Changing an antibody Fv against a LuxR-type helix-turn-helix domain

The starting design was an antibody Fv that sat against a Bacillaceae HTH luxR-type domain-containing protein, gripping it with the three heavy-chain CDR loops. All structures and binding effects described here were computed, not measured. Residues are numbered sequentially along each chain.

Target sequence: MITLTPKEQEVLQRIAEDKTNNDISEELGISKRTVEHHISSIIRKLNVDSRVGAVVIAIKIGLLHI

Starting design: VH: QVQLQESGPGLVKPSETLSLTCTVSGGSILNLLYDWGWIRQPPGKGLEWIGSILSDIAAHYNPSLKSRVTISVDTSKNQFSLKMNSMTAADTAVYYCARFEFKVKLGKKGSLIVYADYWGQGTLVTVSS VL: QSALTQPPSVSGAPGQRVAISCTGSSANIGDGSYVHWYQQLPRTAPKLLIYGANKRPSGVPDRFSGSQSGTSASLVITGLQPEDEADYFCQSYDQGSQPSVFGTGTKVTVL

Modelled complex:
Amino acid sequence: MITLTPKEQEVLQRIAEDKTNNDISEELGISKRTVEHHISSIIRKLNVDSRVGAVVIAIKIGLLHI
Amino acid sequence: QVQLQESGPGLVKPSETLSLTCTVSGGSILNLLYDWGWIRQPPGKGLEWIGSILSDIAAHYNPSLKSRVTISVDTSKNQFSLKMNSMTAADTAVYYCARFEFKVKLGKKGSLIVYADYWGQGTLVTVSS
Amino acid sequence: QSALTQPPSVSGAPGQRVAISCTGSSANIGDGSYVHWYQQLPRTAPKLLIYGANKRPSGVPDRFSGSQSGTSASLVITGLQPEDEADYFCQSYDQGSQPSVFGTGTKVTVL
């Protein structure tokens, strides 16, 4: 079972909107390093190689809607 | 080059279960970039998507068929399979297996790009009364 | 459930231009989902012809072109050749019912 934290979900949604790590950092009020950490965790949890790949898989398994 | 080959019986009796297998060569069914699925075509008619599976993780089915369709994988043989219960004469068709590309175009208004880039040769399944 | 609507047939003489329409709804083409096209030669499996509305896979001649706008898409064949005689199907993602919905199909006849 694949589960994302609430913050990981917020980060992933903004990746799907094609936002930069800086944009995400500003919108969520967290550091860019923290954004990178969330992205790395998402990539690992979804077993993909990239942030775009994470969006694709999340849509396919129903974790994300666009 | 990825190649797909359907196998299974060409004749099924009414009310019985169709079981088809697609053997994939030139690529792994565990590759998360692709979905693997089934499409059918009644003789002289159009194409109908049956369903597809992402690796061994998630399957999606045509709502009109969902109650009687199961798609599964056999990772050791690099194969995926279709089972369809309660076959009737209306299910007589050529059955294709296919690989689906699933891409996303990111943006505020994102777009999905989902299409079948490789197809098997197809296998005719006749449901005899 | 909802198929994309295509004309049942179109025809043209060699060298002419034919166009095939594909009409959907706000739940598929009209929601920004891209239209794809397949060519099915007699007694063969369908083959990807156009993807992403207007992109050609390697090996597909440039006389095949696609476009989409609103709730509709179009496949255009210029310089029609005898080997283009086939069935053509459009396909799109449909948010309301299924990730892959096909058009009703169009038979192209070369006169």
């Amino acid at each position: 079972m694949i589960t994302l934290t609430p913050k990981e979900q917020e980060v992933l949604q903004r990746i799907a909107e094609d936002k930069t790590n800086n944009d995400i950092s500003e919108e969520l009020g967290i550091s860019k390093r923290t954004v990178e950490h969330h992205i790395s965790s998402i990539i690992r949890k979804l077993n993909v190689d990239s942030r775009v790949g994470a969006v694709v898989i999340a849509i396919k398994i129903g974790l994300l809607h666009i | 080059q990825v190649q797909l080959q359907e196998s299974g019986p060409g004749l099924v009796k009414p009310s019985e279960t169709l079981s088809l297998t697609c053997t994939v060569s030139g690529g792994s069914i565990l590759n998360l970039l692709y979905d693997w699925g089934w499409i059918r075509q009644p003789p002289g008619k159009g194409l109908e998507w049956i369903g597809s599976i992402l690796s061994d993780i998630a399957a999606h089915y045509n709502p009109s068929l969902k109650s009687r369709v199961t798609i599964s994988v056999d990772t050791s043989k690099n194969q995926f399979s279709l089972k369809m219960n309660s076959m009737t004469a209306a299910d007589t068709a050529v059955y294709y297996c296919a690989r689906f590309e699933f891409k996303v175009k990111l943006g505020k208004k994102g777009s999905l790009i989902v299409y079948a880039d490789y197809w098997g040769q197809g296998t005719l399944v006749t449901v005899s009364s | 459930q909802s198929a994309l609507t295509q004309p049942p047939s179109v025809s043209g003489a060699p060298g002419q231009r034919v166009a095939i329409s594909c009409t959907g709804s706000s739940a598929n083409i009209g929601d920004g989902s891209y239209v794809h096209w397949y060519q099915q030669l007699p007694r063969t499996a369908p083959k990807l012809l156009i993807y992403g509305a207007n992109k050609r896979p390697s090996g597909v001649p440039d006389r095949f072109s696609g476009s989409q706008s609103g709730t509709s898409a179009s496949l255009v064949i210029t310089g029609l050749q005898p080997e283009d005689e086939a069935d053509y199907f459009c396909q799109s993602y449909d948010q309301g019912s299924q990730p892959s919905v096909f058009g009703t199909g169009t038979k192209v006849t070369v006169l």

Target Lys60 lay amid the contacts. It formed a salt bridge with heavy-chain Asp35 and hydrogen bonds with the Leu32 backbone and, through its own backbone, with His60. Heavy-chain Leu54, Ala58, Phe102, Val104 and Leu112 covered a hydrophobic patch made of target Val56, Ile57, Ile59, Ile61 and Ile66. Farther along CDR-H3, Leu106 rested on target Ala16, Asp18 and Val55, and Gly107 made a backbone hydrogen bond with Ala16. Each mutant was compared with the parent sequence, meaning the best design up to that point.

1. Heavy-chain Leu54Val/His60Arg/Gly107Ser was predicted to fall below the parent sequence. The mutant could not be placed reliably on the target. The changes disturbed residues that had packed on target Ile57 and Lys60 and hydrogen-bonded to Lys60 and Ala16, but their effects could not be separated.

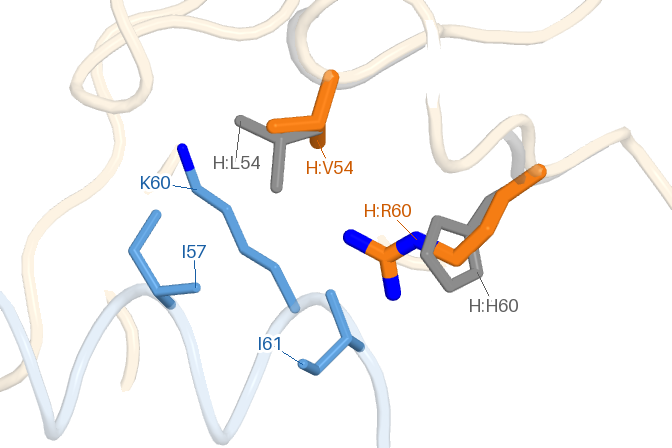
Heavy-chain Leu54Val/His60Arg laid onto the parent's pose near target Ile57, Lys60 and Ile61, with old side chains gray, new ones orange and target residues blue. In every panel, a dashed line is a polar contact in that particular model; the discussion ignores those that don't recur across predictions.

2. For heavy-chain Ile57Leu, the computed verdict was inconsequential. Leucine packed against target Ile61, which isoleucine had only grazed, while heavy-chain Leu54 lost its contact with target Ile57. One hydrophobic contact seemed to have been traded for another, and the change was not kept.

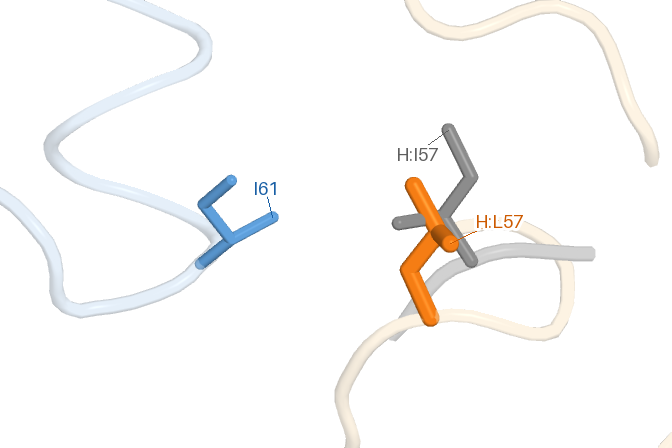
Heavy-chain Ile57Leu beside target Ile61.

3. Introducing heavy-chain Phe102Ser was predicted to raise binding. The ring had covered target Val56, Ile59 and Lys60, whereas serine hydrogen-bonded to Lys60, and heavy-chain Leu112 now reached Val56. A polar partner for the lysine and more room in CDR-H3 may have outweighed the loss of the ring, the heavy-chain His60 hydrogen bond and some Asp35 packing. This mutant became the parent sequence.

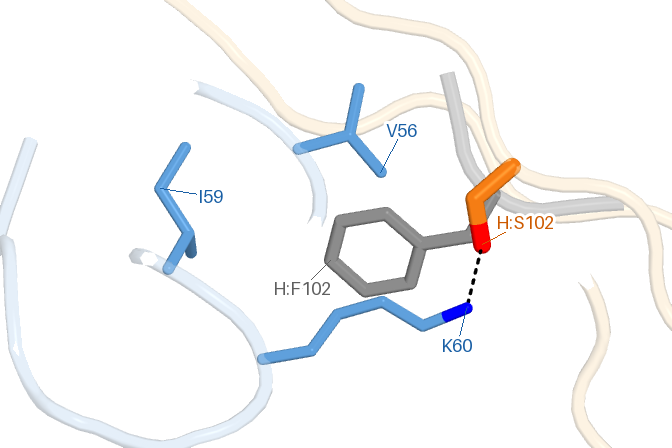
Heavy-chain Phe102Ser with target Val56, Ile59 and Lys60.

4. The predicted effect of heavy-chain Gly110Ala was stronger binding. Glycine had brushed target Ile66; alanine brushed Ala16 too, and heavy-chain Leu33 gained packing on target Ile57. These small gains hardly explained the result, though alanine, being less flexible than glycine, may have steadied the loop. The change was carried forward.

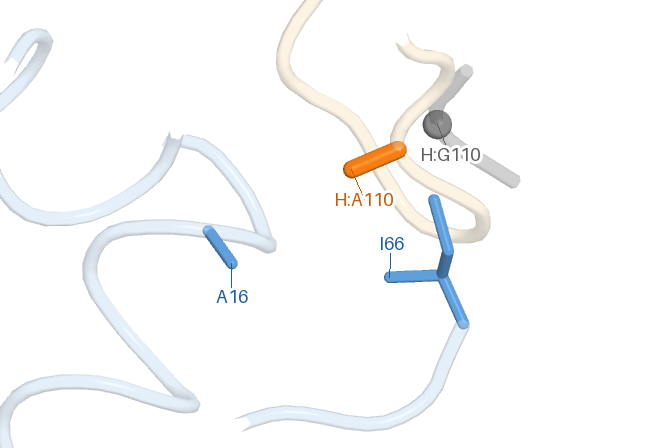
Heavy-chain Gly110Ala near target Ala16 and Ile66.

5. With heavy-chain Ser102Phe, the modelled complex seemed much more loosely bound. The restored ring again covered target Val56, Ile59 and Lys60, but the serine's hydrogen bond was gone. Heavy-chain Leu112 exchanged target Val56 for Ile66, and Leu33 let go of target Val56 and Ile57, suggesting that the ring displaced its neighbours.

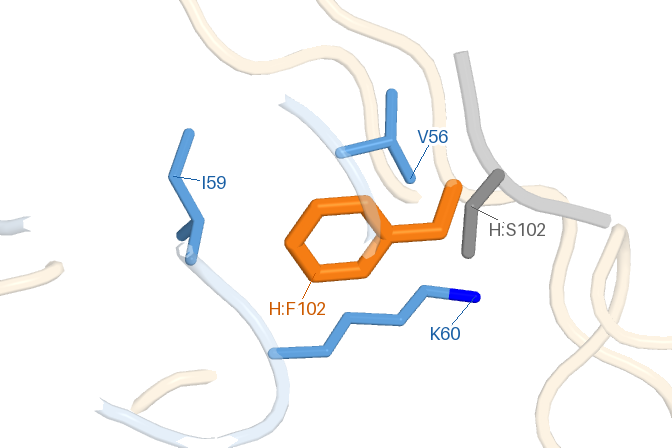
Heavy-chain Ser102Phe with target Val56, Ile59 and Lys60.

6. Prediction placed heavy-chain Leu112Ile below the parent sequence. Leucine had packed on target Val56 and Ile59, while isoleucine met Ile59 and Lys60, and heavy-chain Leu33 also lost Val56. The two side chains are equal in size, but isoleucine branches nearer the backbone, which probably fitted this patch less well.

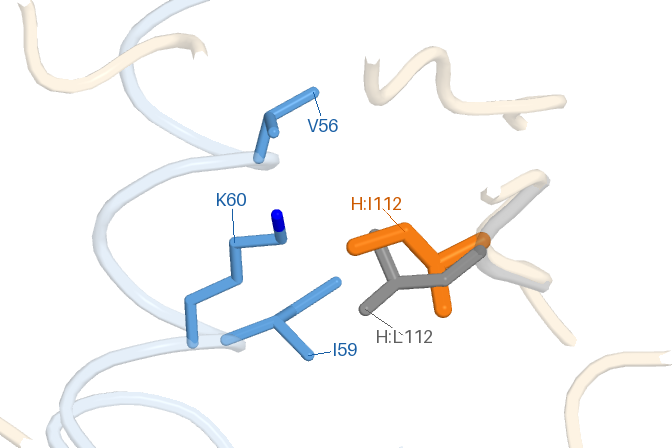
Heavy-chain Leu112Ile against target Val56, Ile59 and Lys60.

7. Heavy-chain Leu54Gln was judged detrimental in the model. Glutamine lay against target Lys60 as leucine had, so lost contacts did not explain the result. A polar amide may have been a poorer match for the lysine's hydrocarbon stem and the isoleucines nearby.

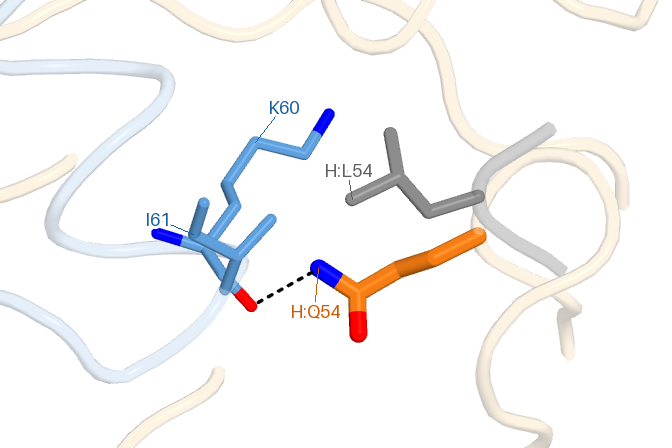
Heavy-chain Leu54Gln beside target Lys60 and Ile61.

8. Introducing heavy-chain Leu32Ala/Ser102His/Leu112Ile was expected to lower binding sharply. No dependable pose emerged. In the parent sequence, these positions had packed on target Val56, Ile57 and Ile59 and made two hydrogen bonds to Lys60. Leu112Ile had already been unfavorable alone, but the shares of the other two changes were unknown.

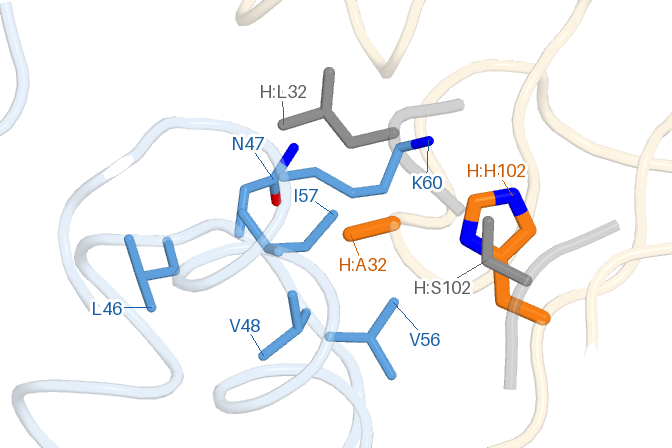
Heavy-chain Leu32Ala/Ser102His near target Leu46, Asn47, Val56, Ile57 and Lys60.

9. Heavy-chain Leu33Arg left predicted binding neither stronger nor weaker. Leucine had packed on target Val56 and Ile57, and arginine found no lasting contact. Heavy-chain Asp35, Leu54 and Ile57 gained packing on target Lys60, Ile57 and Ile61, respectively, which perhaps compensated. The leucine appeared dispensable, though the parent sequence was retained.

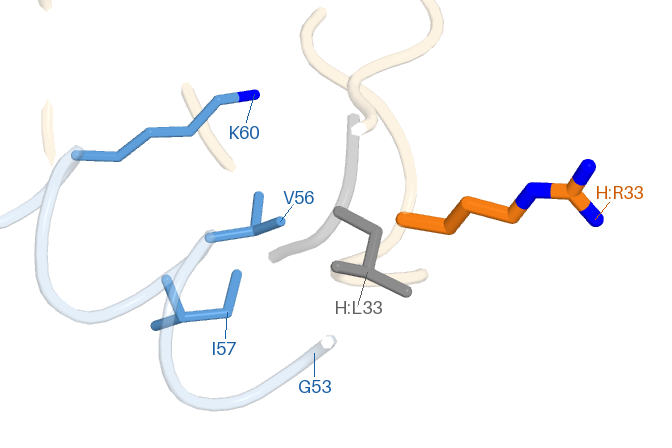
Heavy-chain Leu33Arg near target Gly53, Val56, Ile57 and Lys60.

10. With heavy-chain Leu106Phe, the predicted complex seemed far more loosely bound. Phenylalanine kept the leucine's contacts with target Ala16, Asp18 and Val55 and added Val52, while heavy-chain Ser102 lost packing on target Lys60. Touching more of the target did not help, possibly because the rigid ring fitted this spot poorly.

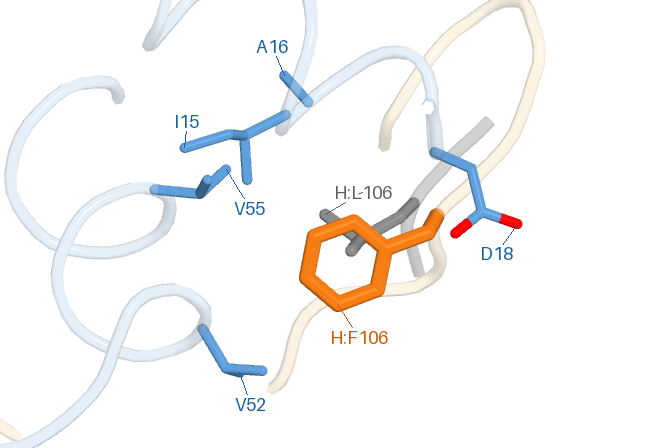
Heavy-chain Leu106Phe among target Ala16, Asp18, Val52 and Val55.

11. Heavy-chain Leu112Pro was computed to rank far below the parent sequence. Leucine had covered target Val56 and Ile59, and the mutant had no trustworthy pose. Proline restricts the backbone and lacks an amide hydrogen, so it may have distorted CDR-H3 as well as removing that packing.

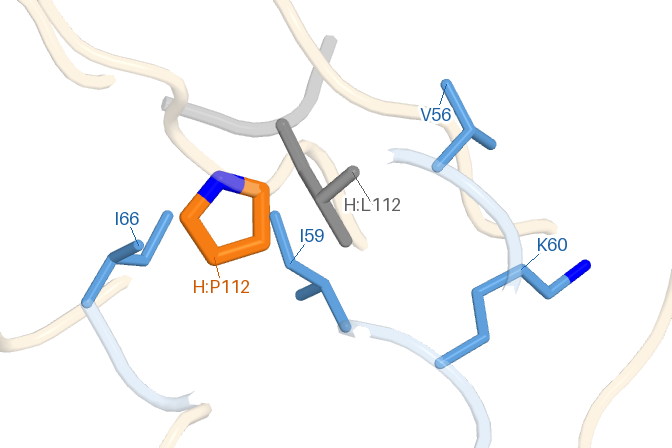
Heavy-chain Leu112Pro near target Val56, Ile59, Lys60 and Ile66.

12. For heavy-chain Leu32Arg/Leu33Ala/Ser111Val, the predicted verdict was beneficial. Arg32 kept the packing on target Ile57, gave up the backbone hydrogen bond to Lys60, and reached out to pack on Asn47 and hydrogen-bond to the Leu46 backbone. Ala33 and Val111 made no stable contact, while heavy-chain Asp35, Leu54 and Ile57 gained packing. The arginine's reach was a plausible contributor, but no mutant isolated it. All three changes entered the parent sequence.

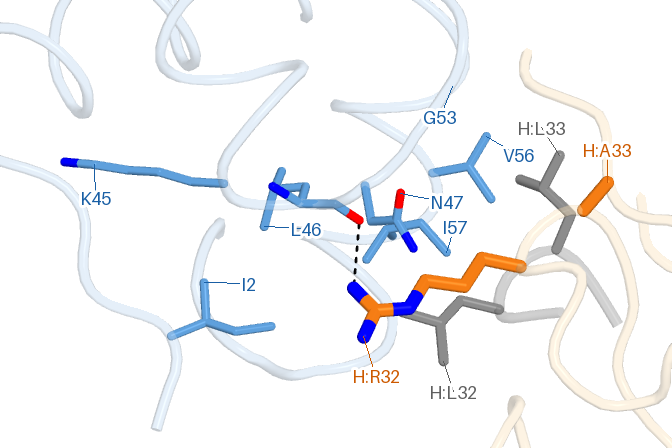
Heavy-chain Leu32Arg/Leu33Ala near target Leu46, Asn47, Val56 and Ile57.

13. Introducing heavy-chain Leu54Phe lowered predicted binding. The ring added target Ile61 to the existing contacts with Ile57 and Lys60. However, heavy-chain His60 lost its hydrogen bond to the target Lys60 backbone and Leu112 lost its packing on that lysine, so the extra bulk may have unsettled the surrounding contacts.

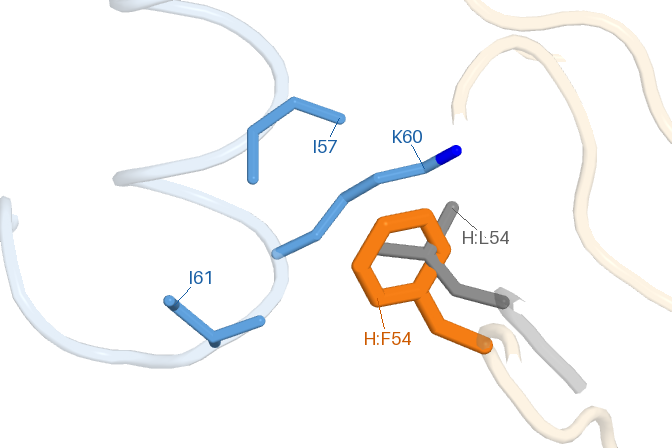
Heavy-chain Leu54Phe against target Ile57, Lys60 and Ile61.

14. The expected effect of heavy-chain Leu54Phe/Ser102Phe/Leu112Ala was binding of about the same strength. Phe54 again reached target Ile61, Phe102 replaced the hydrogen bond with packing on Ile59 and Lys60, and Ala112 withdrew from Val56, Ile59 and Lys60 to graze Ile66. Each phenylalanine had been unfavorable when introduced alone, so shrinking residue 112 may have made room for them. The parent sequence stayed.

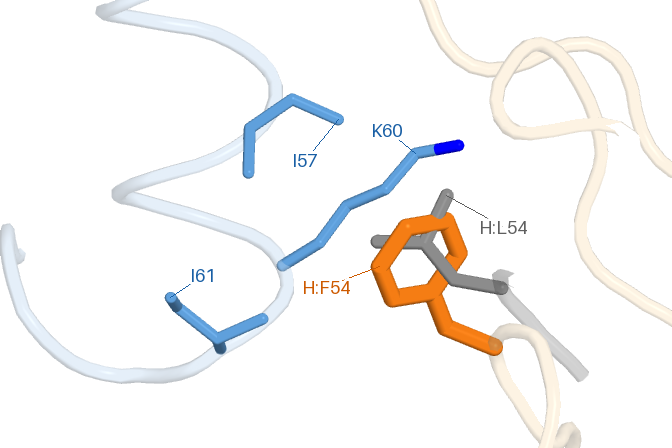
Heavy-chain Leu54Phe, one change of this mutant, with target Ile57, Lys60 and Ile61.

15. With heavy-chain Leu106Val/Val114Trp and light-chain Gln98Glu, the modelled complex seemed more loosely bound. The shorter Val106 kept target Ala16 and Asp18 but missed Val55, and heavy-chain Leu112 lost target Val56 and Lys60. Residue 114 still only skimmed target Lys60, and light-chain residue 98 remained out of contact. Thinner CDR-H3 packing was a possible cause, though no single change could be blamed.

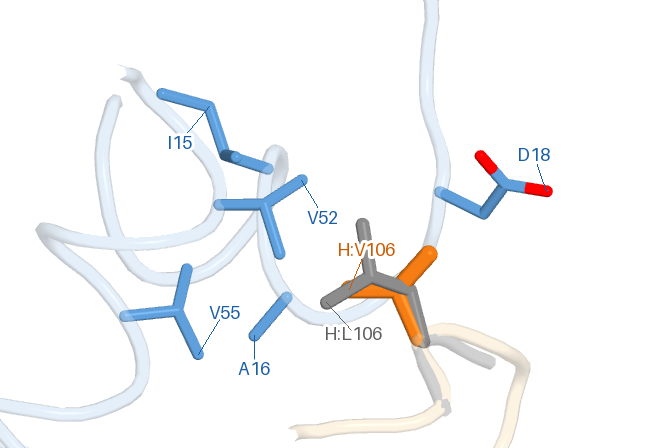
Heavy-chain Leu106Val near target Ala16, Asp18, Val52 and Val55.

16. Prediction put heavy-chain Leu106Glu/Lys109Arg with light-chain Tyr93Thr far below the parent sequence. Glu106 lost target Ala16 and Val55 and brought a negative charge close to Asp18, while heavy-chain Leu112 lost target Val56 and Ile59. Arg109 gained a faint contact with target Ile66, and Thr93 lost the tyrosine's faint one with Lys60. Charge repulsion probably contributed, but was not tested separately.

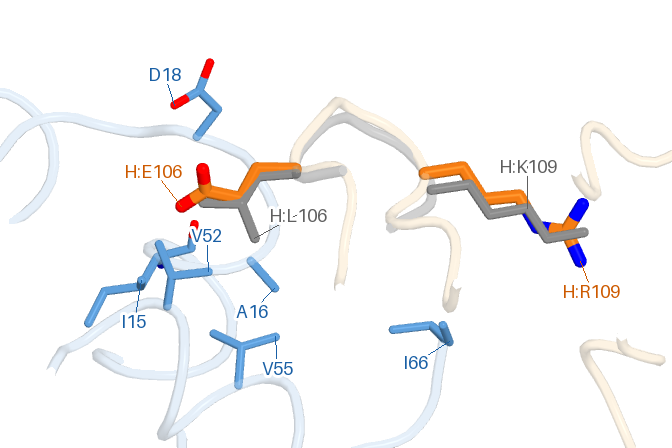
Heavy-chain Leu106Glu/Lys109Arg near target Ala16, Asp18, Val55 and Ile66.

17. Heavy-chain Asp35Asn/Gly107Arg/Leu112Asp was computed to be strongly detrimental. Its position on the target was uncertain. The changes removed the charge that paired with target Lys60, added bulk where glycine had bonded to Ala16, and put a carboxylate where leucine had covered Val56 and Ile59. Any of these could have mattered.

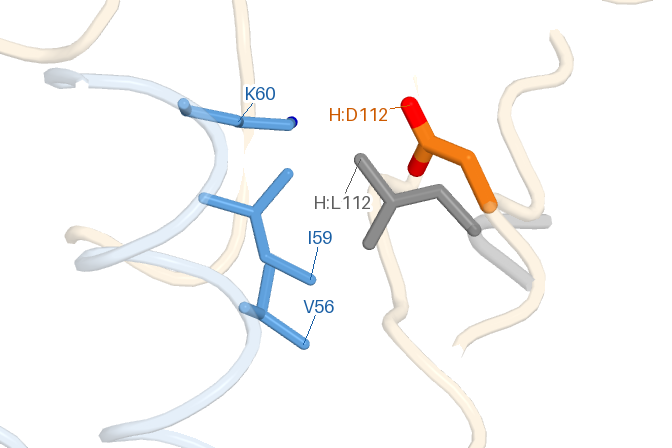
Heavy-chain Leu112Asp laid onto the parent's pose by target Val56, Ile59 and Lys60.

18. Introducing heavy-chain Ser102Phe into the current parent sequence was predicted to lower binding. Packing on target Val56, Ile59 and Lys60 again replaced the serine's hydrogen bond. Heavy-chain Arg32, Asp35 and Leu54 lost packing on target Asn47, Lys60 and Ile57, respectively, and gains elsewhere apparently did not compensate. With heavy-chain Leu112 present, serine remained the favored residue.

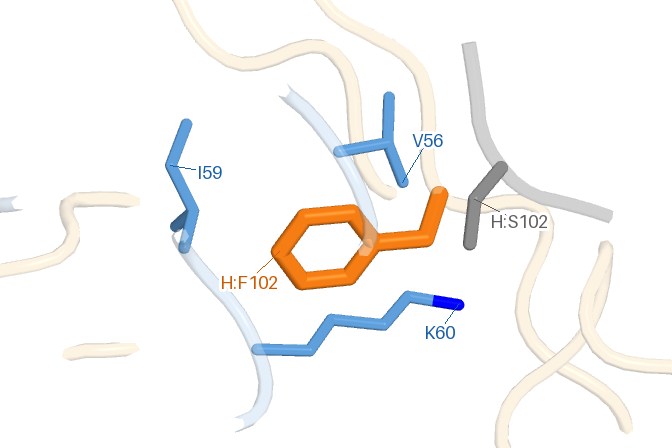
Heavy-chain Ser102Phe among target Val56, Ile59 and Lys60.

The best design overall was mutant 12, which carried heavy-chain Leu32Arg/Leu33Ala/Phe102Ser/Gly110Ala/Ser111Val. It had a confidently modelled interface and was predicted to bind far better than the starting design.

Final design: VH: QVQLQESGPGLVKPSETLSLTCTVSGGSILNRAYDWGWIRQPPGKGLEWIGSILSDIAAHYNPSLKSRVTISVDTSKNQFSLKMNSMTAADTAVYYCARFESKVKLGKKAVLIVYADYWGQGTLVTVSS VL: QSALTQPPSVSGAPGQRVAISCTGSSANIGDGSYVHWYQQLPRTAPKLLIYGANKRPSGVPDRFSGSQSGTSASLVITGLQPEDEADYFCQSYDQGSQPSVFGTGTKVTVL

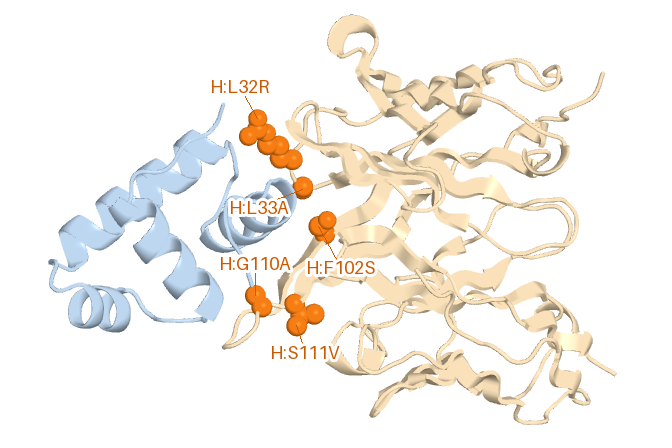
The whole final complex, with the target pale blue, the binder pale orange and side chains that differ from the start as orange spheres.

The predictions favored a binder that surrounded target Lys60 with polar partners: an acid at heavy-chain 35, a small hydrogen-bonding side chain at 102, and histidine at 60 for the lysine's backbone. Of these, only position 102 was tested alone. On the hydrophobic patch of target Val56, Ile57, Ile59 and Ile61, they favored medium-sized aliphatic side chains, particularly heavy-chain Leu54 and Leu112, supported by Val104 and Ile57. Heavy-chain Leu106 suited the site formed by target Ala16, Asp18 and Val55, with Gly107 bonding to the backbone beside it and alanine preferred to glycine at 110. Heavy-chain Arg32 extended the interface to target Leu46 and Asn47, although its benefit was seen only in combination.

The predictions argued against aromatic rings at heavy-chain 54, 102 or 106, though the first two were tolerated together alongside Ala112. They also disfavored glutamine at 54, isoleucine or proline at 112 and, less certainly, an acid near target Asp18. Additional contacts alone were a poor guide to predicted binding, and side chains seemed to do best when they fitted without displacing their neighbours.